# Substitutions in a nanobody against a DUF4142 domain-containing protein

The target was a DUF4142 domain-containing protein from Gemmataceae.

Target sequence: MFRTTKLFASVALIAIALGARADDKPAADQPFDDATFVKKAAIGGMYEVQVGKAVAPQAKNDDVKKFAEKMVKDHTTANEELKAAALSAGIPVPTKLDDKHQQKFESFKSYKGTNLDQDYVKDMVKDHEEDVALFTRASKEAKDAAIKNFATKTLPTLQKHLEMVKKLDK

Starting nanobody, numbered sequentially along the chain: DVQLVESGGGVVQPGGSLRLSCVASGYTSSVQAYGWYRQAPGKEREKVAHIIDDGKTFYADSAKGRFTISRDESKNTVYLQMNSLRPEDTAAYYCRALSSDGFGSYWGQGTLVTVSS

Predicted structure:
Amino acid sequence: MFRTTKLFASVALIAIALGARADDKPAADQPFDDATFVKKAAIGGMYEVQVGKAVAPQAKNDDVKKFAEKMVKDHTTANEELKAAALSAGIPVPTKLDDKHQQKFESFKSYKGTNLDQDYVKDMVKDHEEDVALFTRASKEAKDAAIKNFATKTLPTLQKHLEMVKKLDK
Amino acid sequence: DVQLVESGGGVVQPGGSLRLSCVASGYTSSVQAYGWYRQAPGKEREKVAHIIDDGKTFYADSAKGRFTISRDESKNTVYLQMNSLRPEDTAAYYCRALSSDGFGSYWGQGTLVTVSS
């Protein structure tokens, strides 16, 4: 009596459950640090501009296209304001994406999937949830006044972006 | 790598003036901002002024109206003009460069400023 089917069911269920939670600590568990905020905000803002530029001409849904164009405009402004605040605080600003964001950008630039609009919208929901959490924390915990003021000023715009993109996620 | 060499420190009476110079060399095309910092004996190092790559300037409250940061790009030199000097301005003054690669902050060796009668 030899049946491999019983072994399949046990292994598949265990493997799925273990992979979902490995090693990602929430940002709230780490001490806040102005330089880390600047790095994350600069990389995120550059990513949103680059992806917005890549997606806007490819988008099929007009509302998704308009949202991508708004990401380019609003985050270009925010990126300039971040640079001024950070450099006045003596904090250097990244000028290139990290590997993770570079790979995601390239996947949108040379899109090979089945539904660009949906993939972009889902990415932007997650991205802006992270932005809102990051900027909320900075608005309360940043040590440098220019950094704190930038985060406080920008947070309402990010909350509006999140609200908009969630309405597109259907 | 960026190298920074400060000069122009010295002893001056209260109310006097000094101009500090910082000559930059090496990979200066990556520099986003230059700054002047100071450290008085027994105190933490503090920001004095920054000049960023678009020419905008920023000053600590203690420096506003008395100090001017400027840059001569042809000489790769950053200046701090210090006027109306006070005894509490006595410190080692350091030049700092902030790099566009996001990994580097470079410091000079410092130049001493003593304000005393």

All structures, and all judgments of whether a change strengthened, weakened or preserved binding, were computed rather than measured.

## Round 1: F58I+S100R

F58I+S100R was predicted to render the binder far less potent at binding than the starting design, which remained the reference. In CDR2, isoleucine still rested against target S88, as phenylalanine had. In CDR3, arginine lay against target T95, which serine had only grazed. These contacts did not explain the loss, and neither substitution was tested alone.

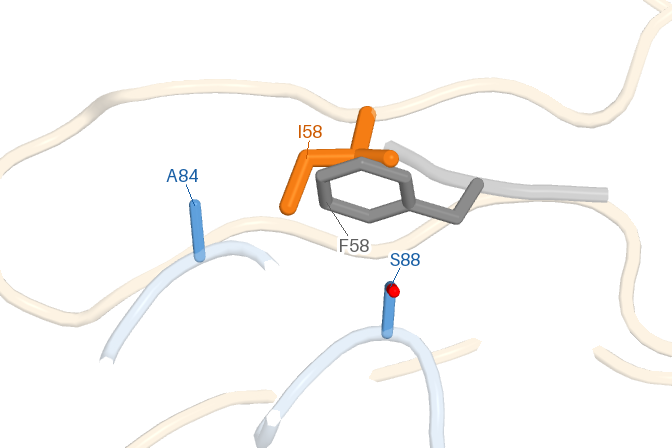
F58I beside target A84 and S88, with the old side chain in gray, the new one in orange and target residues in blue. Only one of the repeated predictions is pictured each time, with dashes for its possible hydrogen bonds; some don't hold up in repeat predictions, and the text doesn't count them.

## Round 2: H50L

In terms of modelled binding, the H50L variant was essentially unchanged, and it was not adopted. The CDR2 histidine had brushed target L87, S88 and G90, whereas leucine settled against S88. Framework K47 meanwhile lost its salt bridge to target D144. Either the two changes offset each other or neither mattered much.

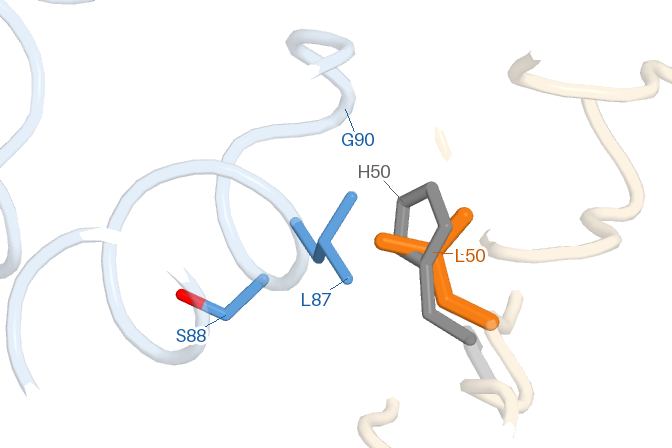
H50L beside target L87, S88 and G90.

## Round 3: G102P

When it came to G102P, predicted binding got far better, and the variant became the reference. Neither glycine nor proline at this CDR3 position held a lasting contact with the target. Elsewhere, however, binder H50 gained a hydrogen bond to the backbone of target L87, while binder L98 and S100 closed against target I91 and T95, respectively. Proline restricts backbone rotation, so it may have held the loop in a shape that suited the target.

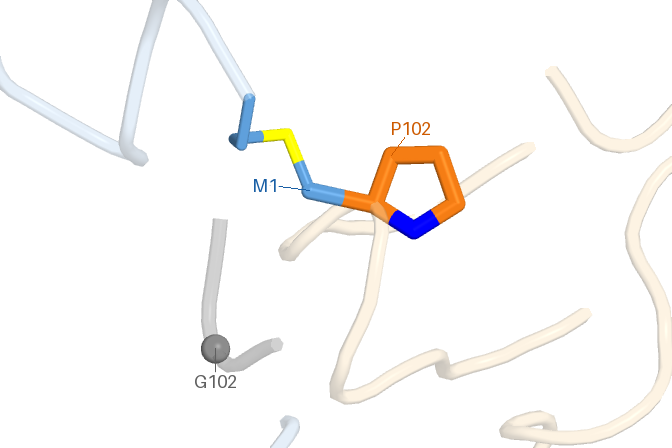
G102P near target M1, with the old binder superimposed on the new pose.

## Round 4: S99G+F103G

In the S99G+F103G variant, computed recognition of the target was far poorer, so the reference stood. CDR3 position 99 skimmed target P92 with either residue. The ring of binder F103, however, had covered target P92, V93 and P94, and glycine kept none of those contacts. Uncovering this nonpolar stretch was a likely cause, although two new glycines could also have loosened the loop. Binder H50 also lost its hydrogen bond to target L87, and binder R96 its packing against target G90.

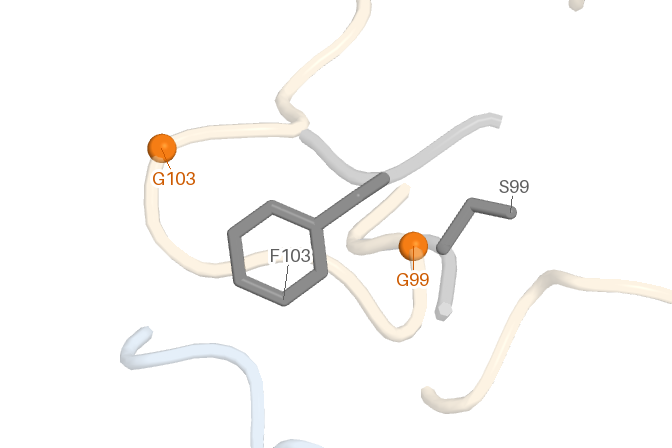
S99G+F103G, with the old binder superimposed on the new pose and no target residue near enough to draw.

## Round 5: R96N+L98R+S100K

The R96N+L98R+S100K variant was predicted to engage the target far less strongly than the reference did, and was discarded. In the reference CDR3, R96 had hydrogen-bonded to the backbone of target G90, L98 had nestled among target L87, G90, I91 and P92, and S100 had met target T95. The variant could not be placed reliably, leaving its contacts unknown. A charge in the nonpolar site of L98 was plausibly costly, but its effect was not isolated.

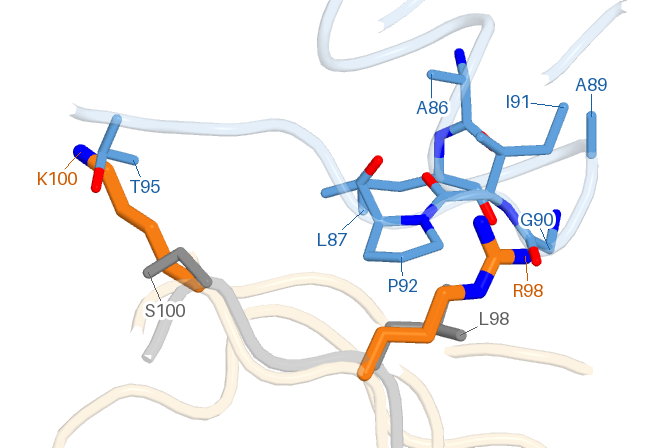
L98R+S100K overlaid on the earlier design's pose, with target A86, L87, A89, G90, I91, P92 and T95.

## Round 6: H50L+R96V

H50L+R96V was expected to make the nanobody a more potent binder, and both substitutions entered the reference. Binder H50 had hydrogen-bonded to the target backbone at L87 and S88, and binder R96 at G90. Leucine kept only the packing against S88, and valine made no stable contact. The pose shifted, and binder D101 formed a salt bridge with target K96, while binder A33 left target L87 and binder K47 left target D144.

The new charge pair may have outweighed these losses. The earlier neutrality of H50L hinted at a role for R96V, but that test had preceded G102P.

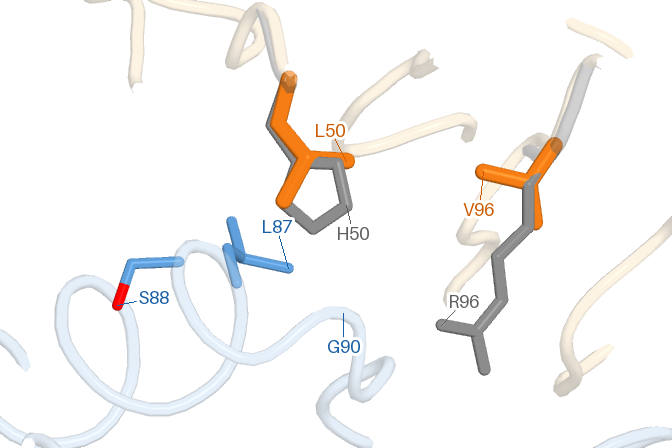
H50L+R96V beside target L87, S88 and G90, with the old binder superimposed on the new pose.

## Round 7: L98F

In predicted binding, the L98F variant was severely impaired, and leucine was retained. Phenylalanine at this CDR3 position still met target G90 and P92 but gave up L87 and I91. The binder moved, restoring its A33 contact with target L87 and breaking the salt bridge from its D101 to target K96. The larger, flat ring apparently fitted this site less well than a branched side chain.

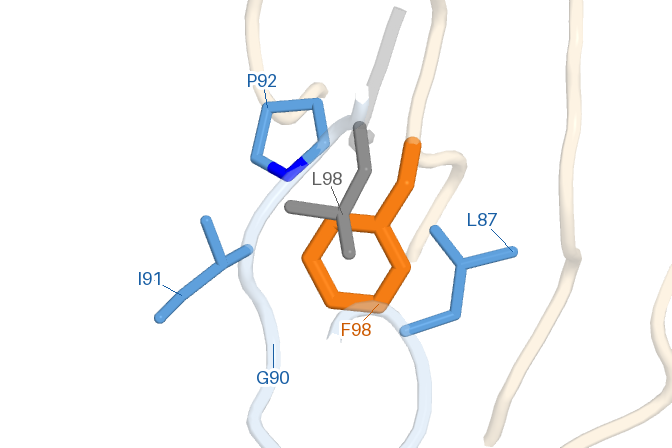
L98F beside target L87, G90, I91 and P92.

## Round 8: D101Y+G104W

With D101Y+G104W, modelled binding got much worse, and neither CDR3 substitution was kept. Tyrosine removed the negative charge that had paired with target K96 and found no lasting contact of its own. Tryptophan, despite its size, only grazed target P92, as glycine had, and the pose changed. The lost salt bridge and the added bulk could both have contributed.

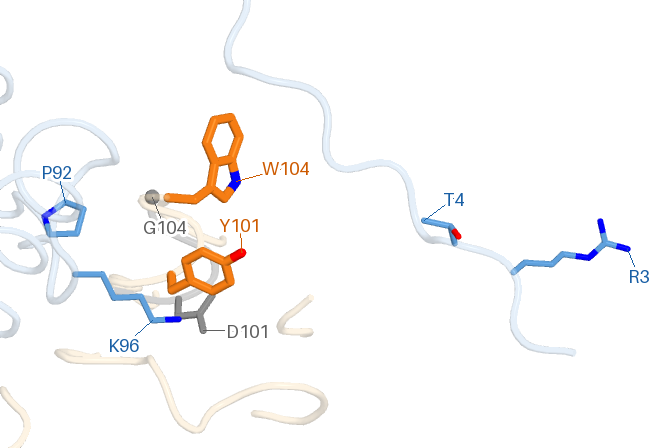
D101Y+G104W with target R3, T4, P92 and K96.

## Round 9: L50Y+G104S

In the L50Y+G104S variant, recognition was predicted to be much poorer, leaving the reference in place. Tyrosine in CDR2 lay against target G90 instead of S88, and serine in CDR3 lost a faint contact with target P92. In the altered pose, binder A33 and K47 recovered their contacts with target L87 and D144, evidently without compensating. The bulkier tyrosine may have displaced the binder, though a contribution from serine could not be excluded.

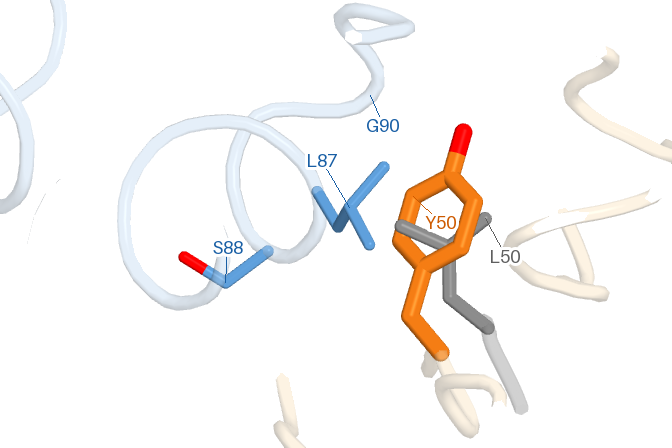
L50Y beside target L87, S88 and G90.

## Round 10: Q32E+P102G+S105Q

The Q32E+P102G+S105Q variant was computed to engage the target far more weakly than the reference did, and was set aside. In CDR1, Q32 had rested against target L87 and V93 and hydrogen-bonded to the V93 backbone, whereas S105 in CDR3 had made only glancing contacts. No dependable pose emerged for the variant. Glutamate lacks the hydrogen-bond donor of glutamine, and P102G reversed the favorable substitution of round 3, so either could have been responsible.

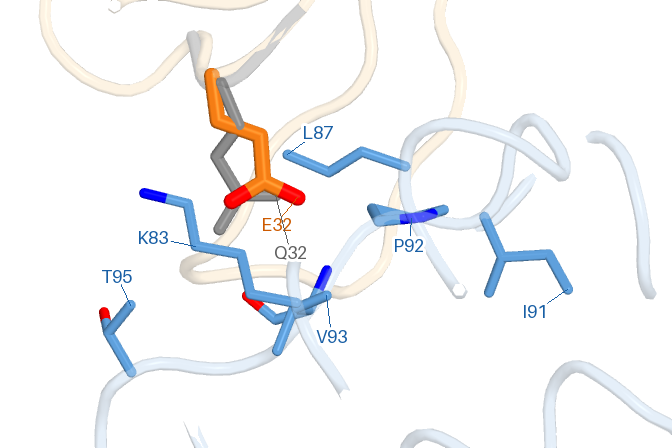
Q32E overlaid on the earlier design's pose, with target K83, L87, I91, P92, V93 and T95.

## Round 11: S30G+D53N+S100G

S30G+D53N+S100G rendered the binder more potent in predicted binding, and all three were carried into the reference. Serine at CDR3 position 100 had simply leaned on target T95, whereas glycine hydrogen-bonded to it through the backbone, including a main-chain pairing. Binder D101 and F103 gained packing against target K96 and K39, respectively, although binder L98 lost target I91.

D53N in CDR2 gave up a salt bridge with target K83, and CDR1 position 30 had no stable contact before or after. Glycine at 100 probably let the backbones approach more closely, but it was not tested alone.

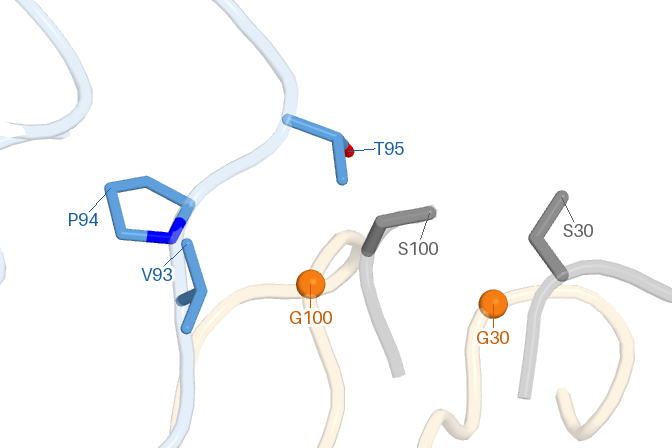
S30G+S100G with target V93, P94 and T95.

## Round 12: Q32V+P102I

In computed binding, the Q32V+P102I variant was greatly impaired, and it was dropped. Binder Q32 had contacted target K83, L87 and V93, with a hydrogen bond to the V93 backbone that a valine side chain could not make. Isoleucine also removed the proline constraint from CDR3. Either change was a plausible cause, but the variant's placement was too uncertain to reveal new contacts.

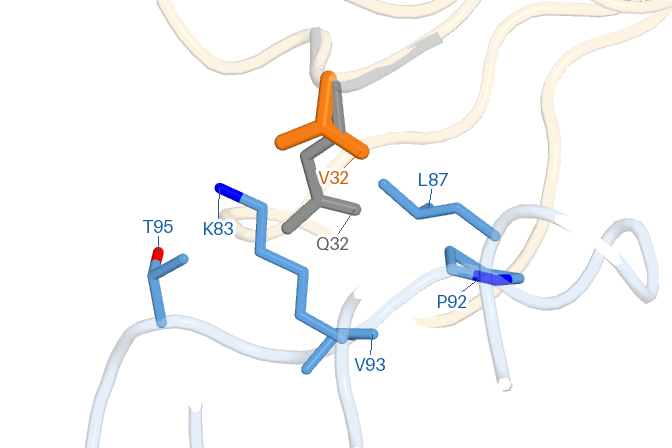
Q32V overlaid on the earlier design's pose, with target K83, L87, P92, V93 and T95.

## Round 13: K56R+V96R+G100S

As for K56R+V96R+G100S, predicted binding got worse, and the reference was kept. Arginine at CDR2 position 56 merely brushed target A84. Binder R96 regained its hydrogen bond and packing at target G90, while binder S100 exchanged the hydrogen bonds to target T95 for simple packing. The pose shifted, separating binder D101 from target K96 and binder F103 from target K39. Together with round 6, this suggested that anchoring an arginine at G90 competed with the K96 salt bridge.

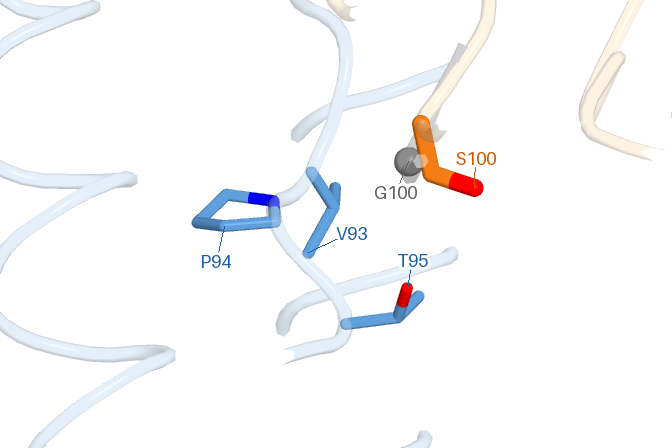
G100S beside target V93, P94 and T95.

## Round 14: I52A

In the I52A variant, modelled recognition was essentially intact, and the reference did not change. The CDR2 isoleucine had pressed against target L87, which alanine scarcely reached. That contact seemed dispensable, perhaps because binder Q32 and L98 also covered L87.

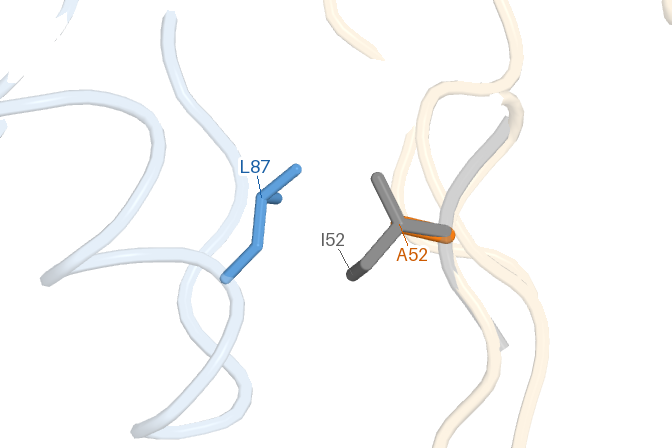
I52A beside target L87.

## Round 15: Y106F

The Y106F variant was expected to engage the target about as strongly as the reference did, and was not carried forward. The CDR3 tyrosine had lightly touched target T4 and T5, and phenylalanine made no persistent contact. Although the pose moved, the hydroxyl appeared to contribute little.

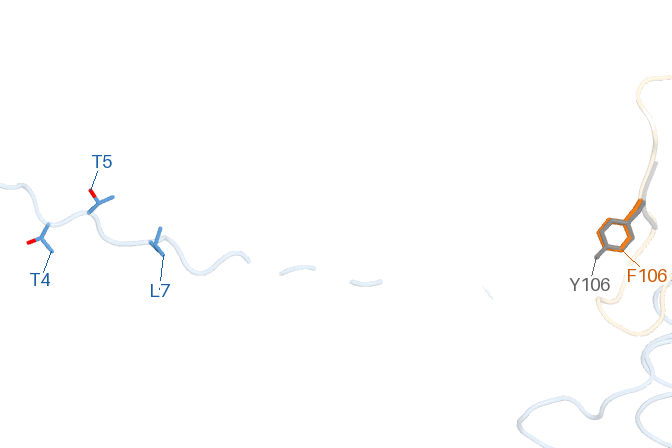
Y106F near target T4, T5 and L7.

## Round 16: G100L+G104P+S105Q

G100L+G104P+S105Q was predicted to make the nanobody a far less potent binder, and the reference stayed. In CDR3, leucine lay against target P92 and P94 but lost the backbone hydrogen bonds to target T95. Proline packed against target P92, and glutamine hydrogen-bonded to the backbone of target G90, both replacing faint contacts.

As the binder shifted, its Q32 gained target P92, its L98 lost that residue, and its D101 parted from target K96. The new contacts apparently could not make up for those surrendered.

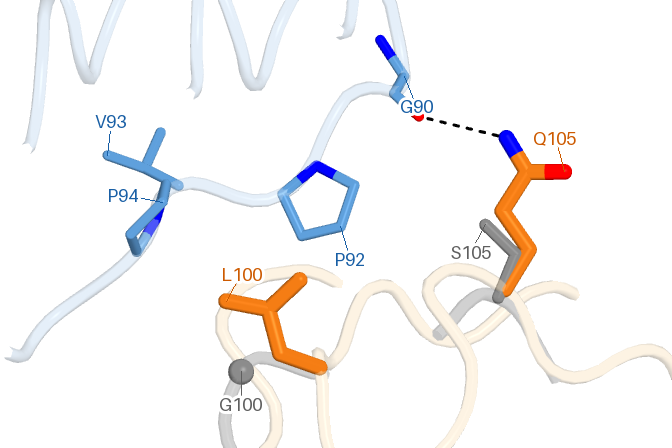
G100L+S105Q with target G90, P92, V93 and P94, the old binder superimposed on the new pose.

## The final design

The best design came from round 11. It carried S30G+H50L+D53N+R96V+S100G+G102P, had a confidently modelled interface, and was predicted to bind far better than the starting nanobody.

Final sequence: DVQLVESGGGVVQPGGSLRLSCVASGYTSGVQAYGWYRQAPGKEREKVALIINDGKTFYADSAKGRFTISRDESKNTVYLQMNSLRPEDTAAYYCVALSGDPFGSYWGQGTLVTVSS

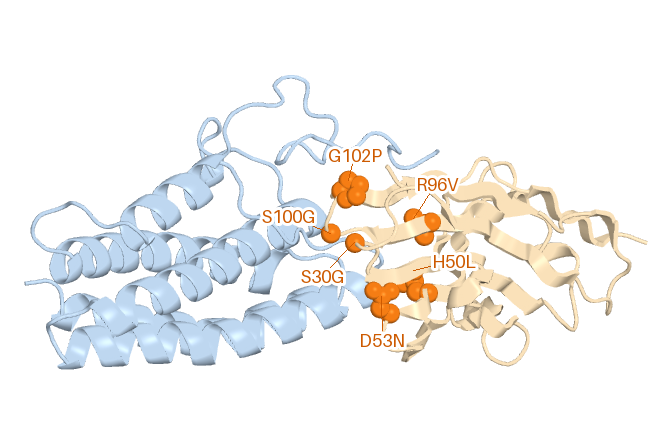
The whole final complex, with the target in pale blue, the binder in pale orange and side chains that differ from the start as orange spheres.

## What the predictions favored

The predictions favored a binder that followed the target from helical L87 and S88 along the loop from G90 to K96. CDR3 carried much of this interface, with leucine at 98 against target L87, G90 and P92, glycine at 100 bonding to target T95, aspartate at 101 pairing with target K96, and an aromatic ring at 103 over target P92 to P94. Proline at 102 probably shaped that loop, and the short valine at 96 accompanied the favored pose.

Outside CDR3, the amide of binder Q32 bonded to the backbone of target V93, and binder L50 and F58 rested against target S88. Framework K47 bonded to the S88 backbone, and framework W107 met target T5. Binder positions 52 and 106 tolerated the trimming that was tried.

The predictions argued most directly against phenylalanine at binder position 98 and glycine at 102. From combined substitutions, they also disfavored a charge at 98, large side chains at 100, tyrosine at 50, and replacement of binder Q32, F58, D101, F103 or G104. Once the salt bridge to target K96 had formed, every variant seen to lose it was predicted to bind less well, whatever it gained elsewhere.